The binder covers a surface of orotidine 5'-phosphate decarboxylase where helices present leucine, alanine and aromatic side chains, next to loops with exposed backbone and charged groups. It is an 84-residue minibinder that meets this surface with helix 1, helix 3 and an acidic terminal loop.

Target sequence: MNYKEKLIVALDYDNLESAKKTIDELKDEVEIFKVGLELFLNSYGKAVDYIHSLEKKVFLDLKFHDIPNTTFAASKFAIEKDVFMFNIHASVGSETMKKVAELTKNKSQLAIAVTVLTSLTDSNLNEMFSTTKTTKEIVSQLADLAYKSGLNGIVCSPLEAKSVKEKYGKNFKTICPGVRPKWAAKNDQKRVMTPYEAIKNNCDYIVVGRPITKSDNPKEAAKLVLDEIKQAII

Starting binder: GKTLEQIQRLLLNAMLGAAKAVKTRAELFAKFDANFAKYFSQVSDSPKEKQDFKIFAYAVKQLTTRKLDRKNAGLPDSGDDDDN

Structure prediction before any mutation:
């Protein structure tokens, strides 16, 4: 895998024109862009088309989470749009995850499970499910279900990536948000891994947003992040 | 007739308005079902356009449900998150 393919740049925009400006600035450095709900909807899907017109890859981050037939149809749409990566919630259940996994079997496209949203706490899960299990335990259980269902990987904390890769092997991919370089650290953030640390901890892909897109020089910020990735691989 | 994008815009605007007006998910989903039926009937016979509209509509439901949930929890509306 080319070191540049380990970086996914998140396009946190609500309009196509702003996204295009950033994509154009980054197109020589960045291979994979993440398109979420706001950009997808407000561009009417055209952000995906634009990225593909530049021969770049899309992670379509819509977190499909609906009844089986709807989740399957949404996943099939992502495959038919030739997106490189898309995600579904593991809580759709193993039967649905198995059907989605068949769509990516023998293809280069990746179907990724979302386990527990990073915004949720142990208390939140107790409220939702009357469970005494911790967030970590539920993440582990859902990761296991996603793996056994044949999905290509999970979204996980960069802190968890090493243990996930040790347990499930190299073909089960780790997609790790919440990675920031030191020069873009926030004052009120809990400990956050740098790109170098994340790759050293077996993140297959890291997702970086505002440290690049809101930088004074997004192209240079992307180069610095890519240099950390390259150094971690050597 | 209307283009796919024009139809998508009508659905999105209707559902953003519904998310501001209703109090419960059940009310939102009823509005979604009605608006989906109304606007899907306007999509061309193209299988591709029908599929594109269905996935757009799913994403509209997902976004507007998130907005309603945050409103009901007293949380600020937020865009996509680069950490999630």
């Amino acid at each position: 895998m080319n070191y540049k393919e380990k970086l996914i740049v998140a396009l946190d925009y609500d309009n196509l024109e702003s996204a295009k400006k950033t994509i154009d600035e980054l197109k020589d450095e960045v291979e994979i862009f993440k398109v979420g709900l706001e950009l997808f909807l407000n561009s009417y899907g055209k952000a995906v088309d634009y990225i593909h017109s530049l021969e770049k890859k899309v992670f379509l981050d819509l977190k499909f989470h609906d009844i089986p037939n709807t989740t399957f149809a949404a996943s099939k749409f992502a495959i038919e749009k030739d997106v490189f990566m898309f995600n579904i919630h593991a809580s759709v259940g193993s039967e649905t995850m198995k059907k989605v996994a068949e769509l990516t079997k023998n293809k280069s496209q990746l179907a990724i499970a979302v386990t527990v949203l990073t915004s949720l706490t142990d208390s939140n899960l107790n409220e939702m499910f009357s469970t005494t299990k911790t967030t970590k335990e539920i993440v582990s259980q859902l990761a296991d279900l996603a793996y056994k269902s044949g999905l290509n990987g999970i979204v996980c904390s960069p802190l968890e990536a090493k243990s996930v890769k040790e347990k499930y092997g190299k073909n089960f991919k780790t997609i790790c948000p919440g990675v920031r370089p030191k020069w873009a650290a926030k004052n009120d953030q809990k400990r956050v891994m740098t790109p170098y640390e994340a790759i050293k901890n077996n993140c297959d892909y890291i997702v970086v947003g505002r440290p690049i897109t809101k930088s004074d020089n997004p192209k240079e910020a992307a180069k610095l992040v890519l240099d950390e990735i390259k150094q971690a691989i050597i | 007739g209307k283009t796919l994008e024009q139809i998508q815009r009508l659905l999105l605007n209707a559902m953003l308005g519904a998310a501001k007006a209703v109090k419960t998910r059940a009310e939102l989903f009823a509005k979604f079902d009605a608006n989906f039926a109304k606007y899907f009937s306007q999509v061309s016979d193209s299988p591709k356009e029908k599929q594109d509209f269905k996935i757009f509509a799913y994403a509209v439901k997902q976004l507007t449900t998130r907005k309603l949930d945050r409103k009901n929890a007293g949380l600020p509306d937020s865009g996509d998150d680069d950490d999630n």

Every structure and every effect on binding described here is computed, not measured. Each mutant is made from the working design, the best sequence up to that point, and all mutations are in the binder.

## Mutant 1: E5Y and D81E

Combining E5Y in helix 1 with D81E in the terminal loop is predicted to be highly deleterious. Glu5 originally rests against target Tyr44 and forms a salt bridge with target Lys46, while Asp81 only grazes target Lys34. Tyrosine cannot keep that salt bridge, which may matter, but the mutant cannot be placed reliably on the target, so its contacts offer no explanation.

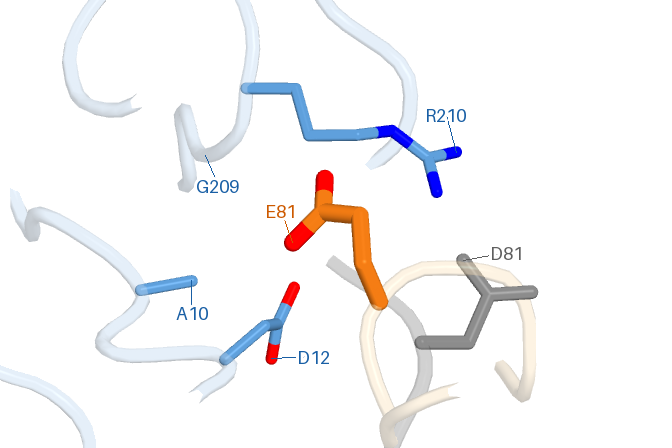
D81E, with the old side chain in gray, the new one in orange, and target Ala10, Asp12, Gly209 and Arg210 in blue. The close-ups each come from a single predicted structure, whose polar contacts are dashed; the text counts only contacts that most of the models share.

## Mutant 2: K48Y and D82A

With K48Y in helix 3 and D82A in the loop, the design is less likely to bind, by the model. Tyr48 removes a positive charge near target Lys81 but finds no lasting partner. Ala82 gives up the aspartate's salt bridge and hydrogen bond to target Arg210 and its packing against Gly209, gaining a hydrogen bond from its backbone to target Asp12. The lost anchor plausibly outweighs the relieved repulsion.

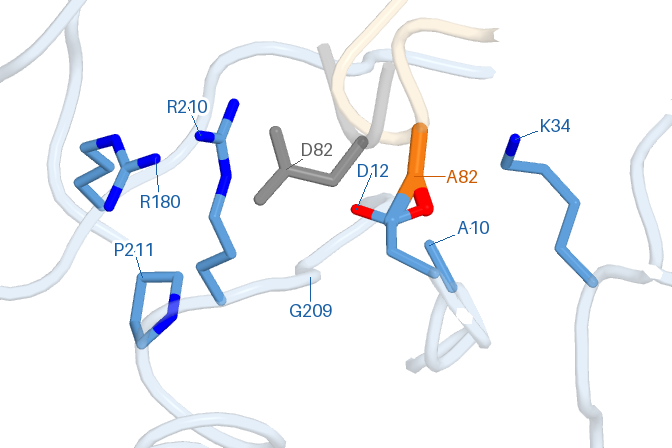
D82A among target residues including Asp12, Gly209 and Arg210.

## Mutant 3: V60F and R66F

The helix 3 mutations V60F and R66F are predicted to diminish binding sharply. Val60 sits against target Leu41, and Arg66 lightly brushes target Leu37 and Glu38. The rings may be too bulky here, but the mutant has no dependable modelled pose in which to check.

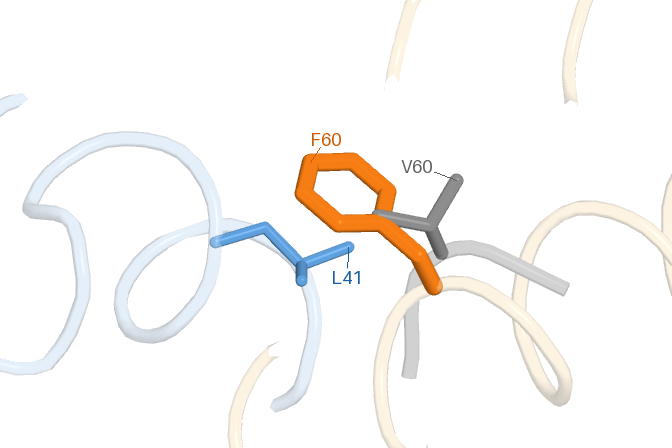
V60F beside target Leu41.

## Mutant 4: F56Y and Q62K

F56Y and Q62K, both in helix 3, are predicted to be beneficial. Tyr56 keeps the ring's packing against target Leu41 and Tyr44 and adds a hydrogen bond to the Leu41 backbone. Lys62, like the glutamine, lies along target Leu37 and bonds to the backbone of target Lys63, but also reaches that of target Leu62. Both side chains can donate hydrogen bonds to exposed carbonyls, so either could explain the gain. This becomes the working design.

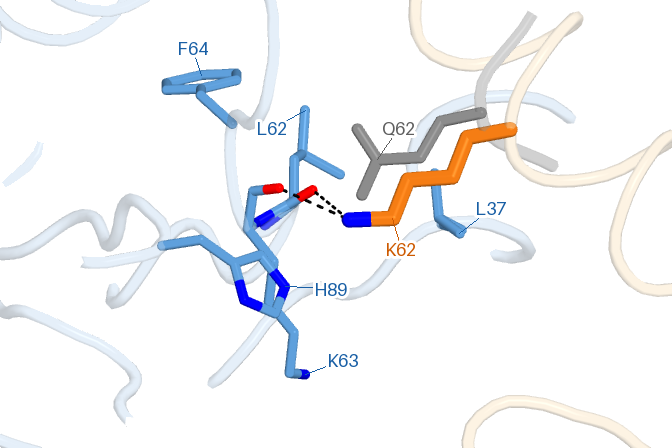
Q62K with target Leu37, Leu62, Lys63, Phe64 and His89.

## Mutant 5: Q8M

In helix 1, Q8M is predicted to be harmful. Glutamine and methionine both lean on target Tyr44, so the local contacts do not explain the result. Farther away, binder Asp80 now lies near the like-charged target Glu38, a possible cost.

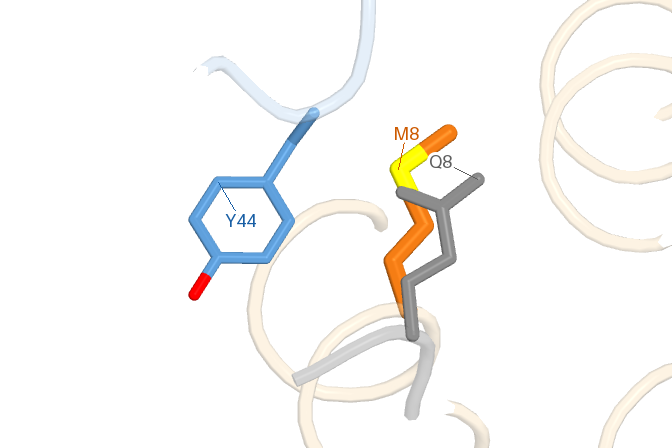
Q8M next to target Tyr44.

## Mutant 6: N84E

N84E, at the binder's C-terminus, makes binding less likely, by the model. Both residues make only glancing contacts around target Lys63, Leu117 and Thr118. Binder Asp80, however, loses its hydrogen bond to the backbone of target Leu37, suggesting that the longer, charged side chain unsettles the loop.

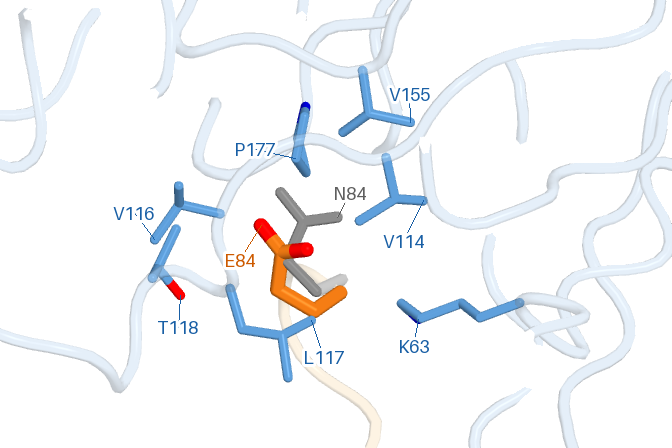
N84E near target residues including Lys63, Leu117, Thr118 and Pro177.

## Mutant 7: D52L and L63M

Together, D52L and L63M in helix 3 are predicted to diminish binding. Leu52 meets target Phe77 as the aspartate does, and Met63 adds target Leu37 to the existing contacts with Glu38 and Leu41. Binder Lys67 loses its salt bridge to target Glu38, and binder Asp80 again loses its bond to target Leu37. The added packing may not repay these polar losses, though neither mutation can be singled out.

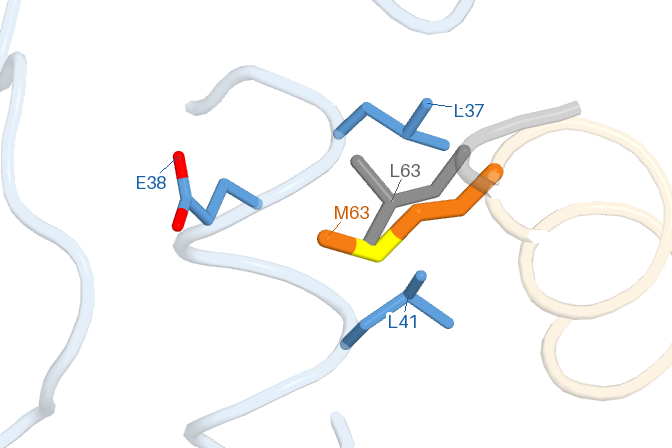
L63M with target Leu37, Glu38 and Leu41.

## Mutant 8: R9M and S78T

Pairing R9M in helix 1 with S78T in the loop is predicted to boost binding. Met9 stays against target Tyr44 without the arginine's hydrogen bond, and its nonpolar chain may suit the ring. Position 78 trades a faint contact with target Glu38 for equally faint ones with Asp12 and Arg210. These contacts do not reveal which mutation helps; both enter the working design.

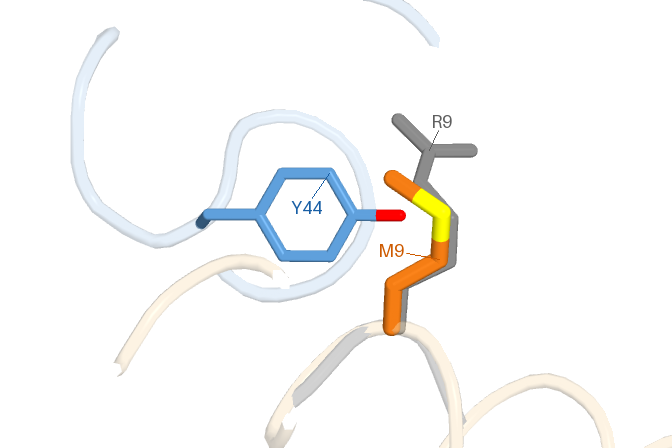
R9M beside target Tyr44.

## Mutant 9: Y56F and T78S

The reversions Y56F and T78S are predicted to be deleterious. Phe56 retains its packing but lacks the hydroxyl that bonds to target Leu41, and Ser78 drifts back toward target Glu38. At least one of Tyr56 and Thr78 therefore seems useful in this background, and both are retained.

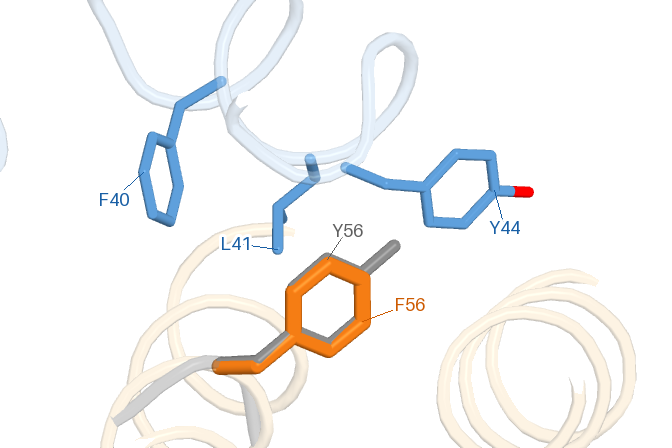
Y56F with target Phe40, Leu41 and Tyr44.

## Mutant 10: T78Y

A binder carrying T78Y in its loop is less likely to bind, by the model. Threonine skims target Asp12 and Arg210, whereas tyrosine makes no consistent contact. So little is lost at the interface that the cause may instead lie in the loop's shape.

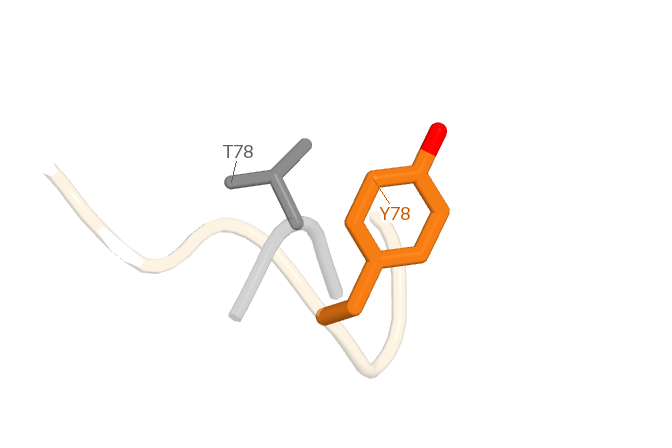
T78Y, with no target residue near enough to be drawn.

## Mutant 11: A59L

A59L, in helix 3, is predicted to be helpful. Alanine reaches only target Leu41, but leucine nestles among target Leu37, Phe40, Leu41, Leu62 and Phe64, apparently filling a hydrophobic pocket that a methyl group leaves open. Nearby, binder Tyr58 shifts from target Phe64 to Thr70, and binder Asn84 gains a backbone-to-backbone hydrogen bond with target Thr118. Leu59 joins the working design.

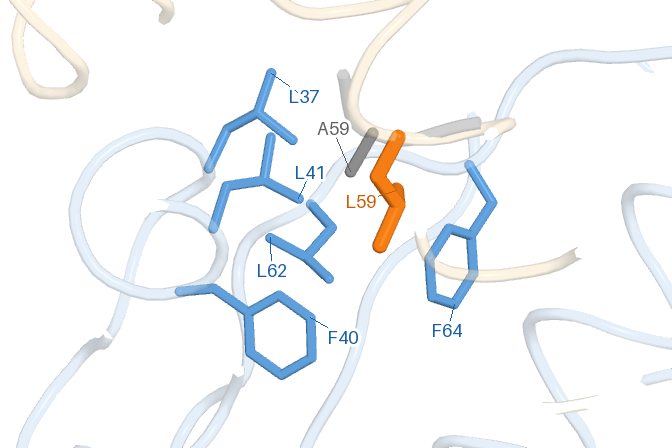
A59L among target Leu37, Phe40, Leu41, Leu62 and Phe64.

## Mutant 12: Y56A and Y58I

Replacing two helix 3 tyrosines through Y56A and Y58I is predicted to be roughly neutral. Ala56 loses the hydrogen bond and nearly all contact with target Leu41 and Tyr44. Ile58 loses a hydrogen bond to the backbone of target His65 and scarcely reaches Asp66 and Thr70. New contacts may compensate: binder Glu5, Leu12 and Lys48 engage target Tyr44, Leu41 and Glu80, respectively. The tyrosines stay, although they appear dispensable in this background.

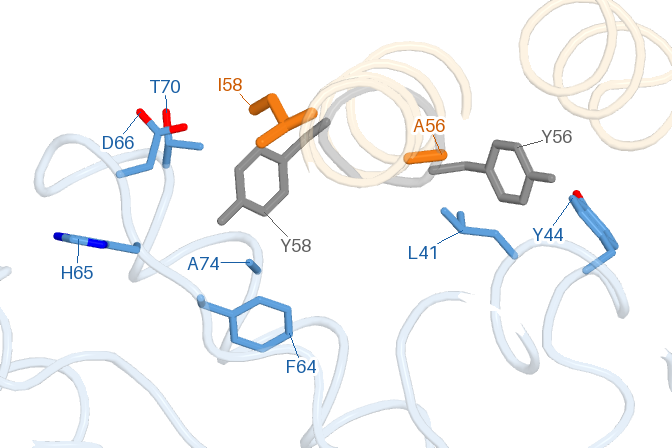
Y58I and Y56A with target residues including Leu41, Tyr44, His65, Asp66 and Thr70.

## Mutant 13: M9W

M9W in helix 1 is predicted to be harmless, with no clear gain. Tryptophan lies against target Tyr44 just as methionine does, which suggests room for either side chain. Met9 remains.

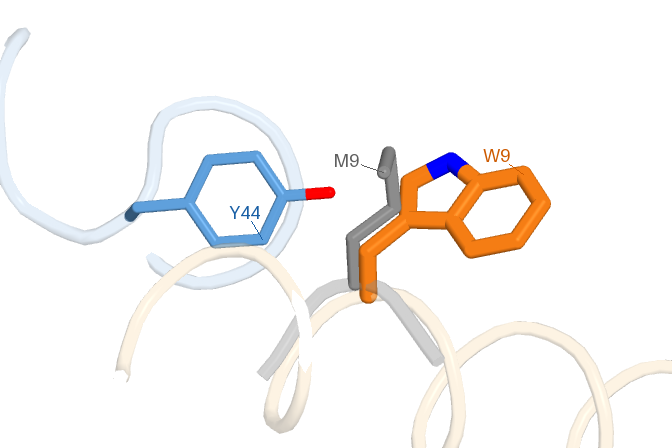
M9W next to target Tyr44.

## Mutant 14: L63F

With L63F in helix 3, the design is about as likely to bind as before, by the model. The ring keeps the contacts with target Leu37 and Leu41 and adds Glu38, while binder Arg66 and Lys67 lose their salt bridges to that glutamate. Gains and losses may cancel, and Leu63 is kept.

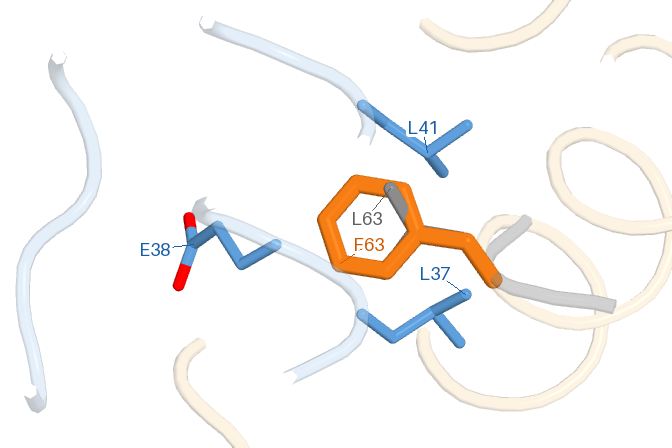
L63F with target Leu37, Glu38 and Leu41.

## Mutant 15: D83N

The loop mutation D83N is predicted to be neutral. Both residues hover near target Lys63 with little contact, so the charge seems unimportant. The links from binder Arg66 to target Glu38 and from binder Asn84 to target Thr118 disappear without evident cost. The working design is unchanged.

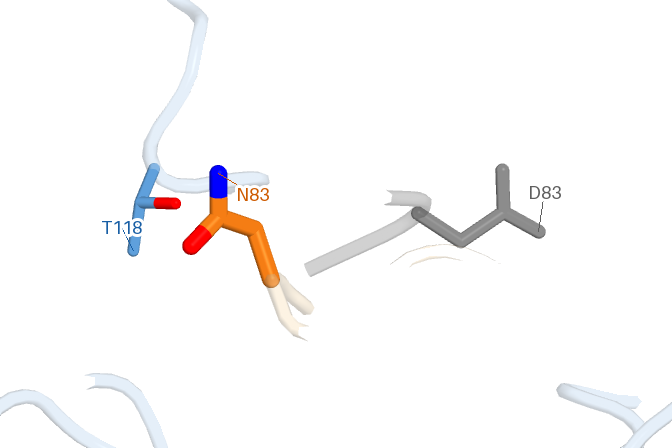
D83N near target Thr118, with the old binder laid onto the new pose.

## Mutant 16: L59F and D82A

L59F in helix 3, together with D82A in the loop, is predicted to be severely harmful. Phe59 keeps most of the leucine's partners but misses target Phe40, and binder Ile55 parts from target Ala74, hinting that the ring fits poorly. Ala82 also forfeits the salt bridge to target Arg210, so the damage cannot be assigned to either mutation alone.

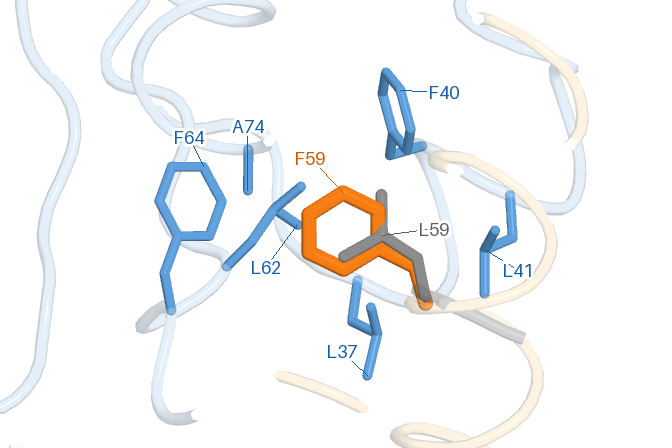
L59F among target Leu37, Phe40, Leu41, Leu62, Phe64 and Ala74.

## What this target wants

The best design overall is mutant 11, which carries R9M, F56Y, A59L, Q62K and S78T. It is far more likely to bind than the starting sequence, by the model, and its interface is predicted with confidence.

Final binder: GKTLEQIQMLLLNAMLGAAKAVKTRAELFAKFDANFAKYFSQVSDSPKEKQDFKIYAYLVKKLTTRKLDRKNAGLPDTGDDDDN

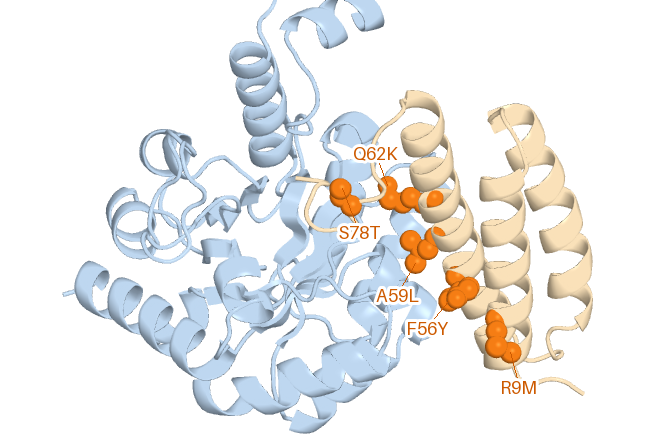
The final complex, with the target in pale blue, the binder in pale orange and the side chains that differ from the start as orange spheres.

The predictions favor a hydrophobic face on helix 3, centered on leucine at position 59, the only improvement traced to a single mutation. Binder Val60 and Leu63 extend this face over target Leu41, and binder Ile55 covers target Ala73, Ala74 and Phe77. At its rim, Tyr56 and Lys62 are favored as a pair and donate hydrogen bonds to the target backbone, though the tyrosines at 56 and 58 can be replaced together at little predicted cost. Helix 1 covers target Tyr44, with glutamine preferred to methionine at position 8 and either methionine or tryptophan accepted at 9.

In the binder's loop, the predictions favor threonine over tyrosine at 78 and asparagine over glutamate at 84. They also point to keeping Asp80 bonded to the backbone of target Leu37 and Asp82 paired with target Arg210. Changes to avoid include alanine at 82 and the combinations that put aromatic rings at 5, 59, 60 or 66, although each of these is seen only alongside another mutation.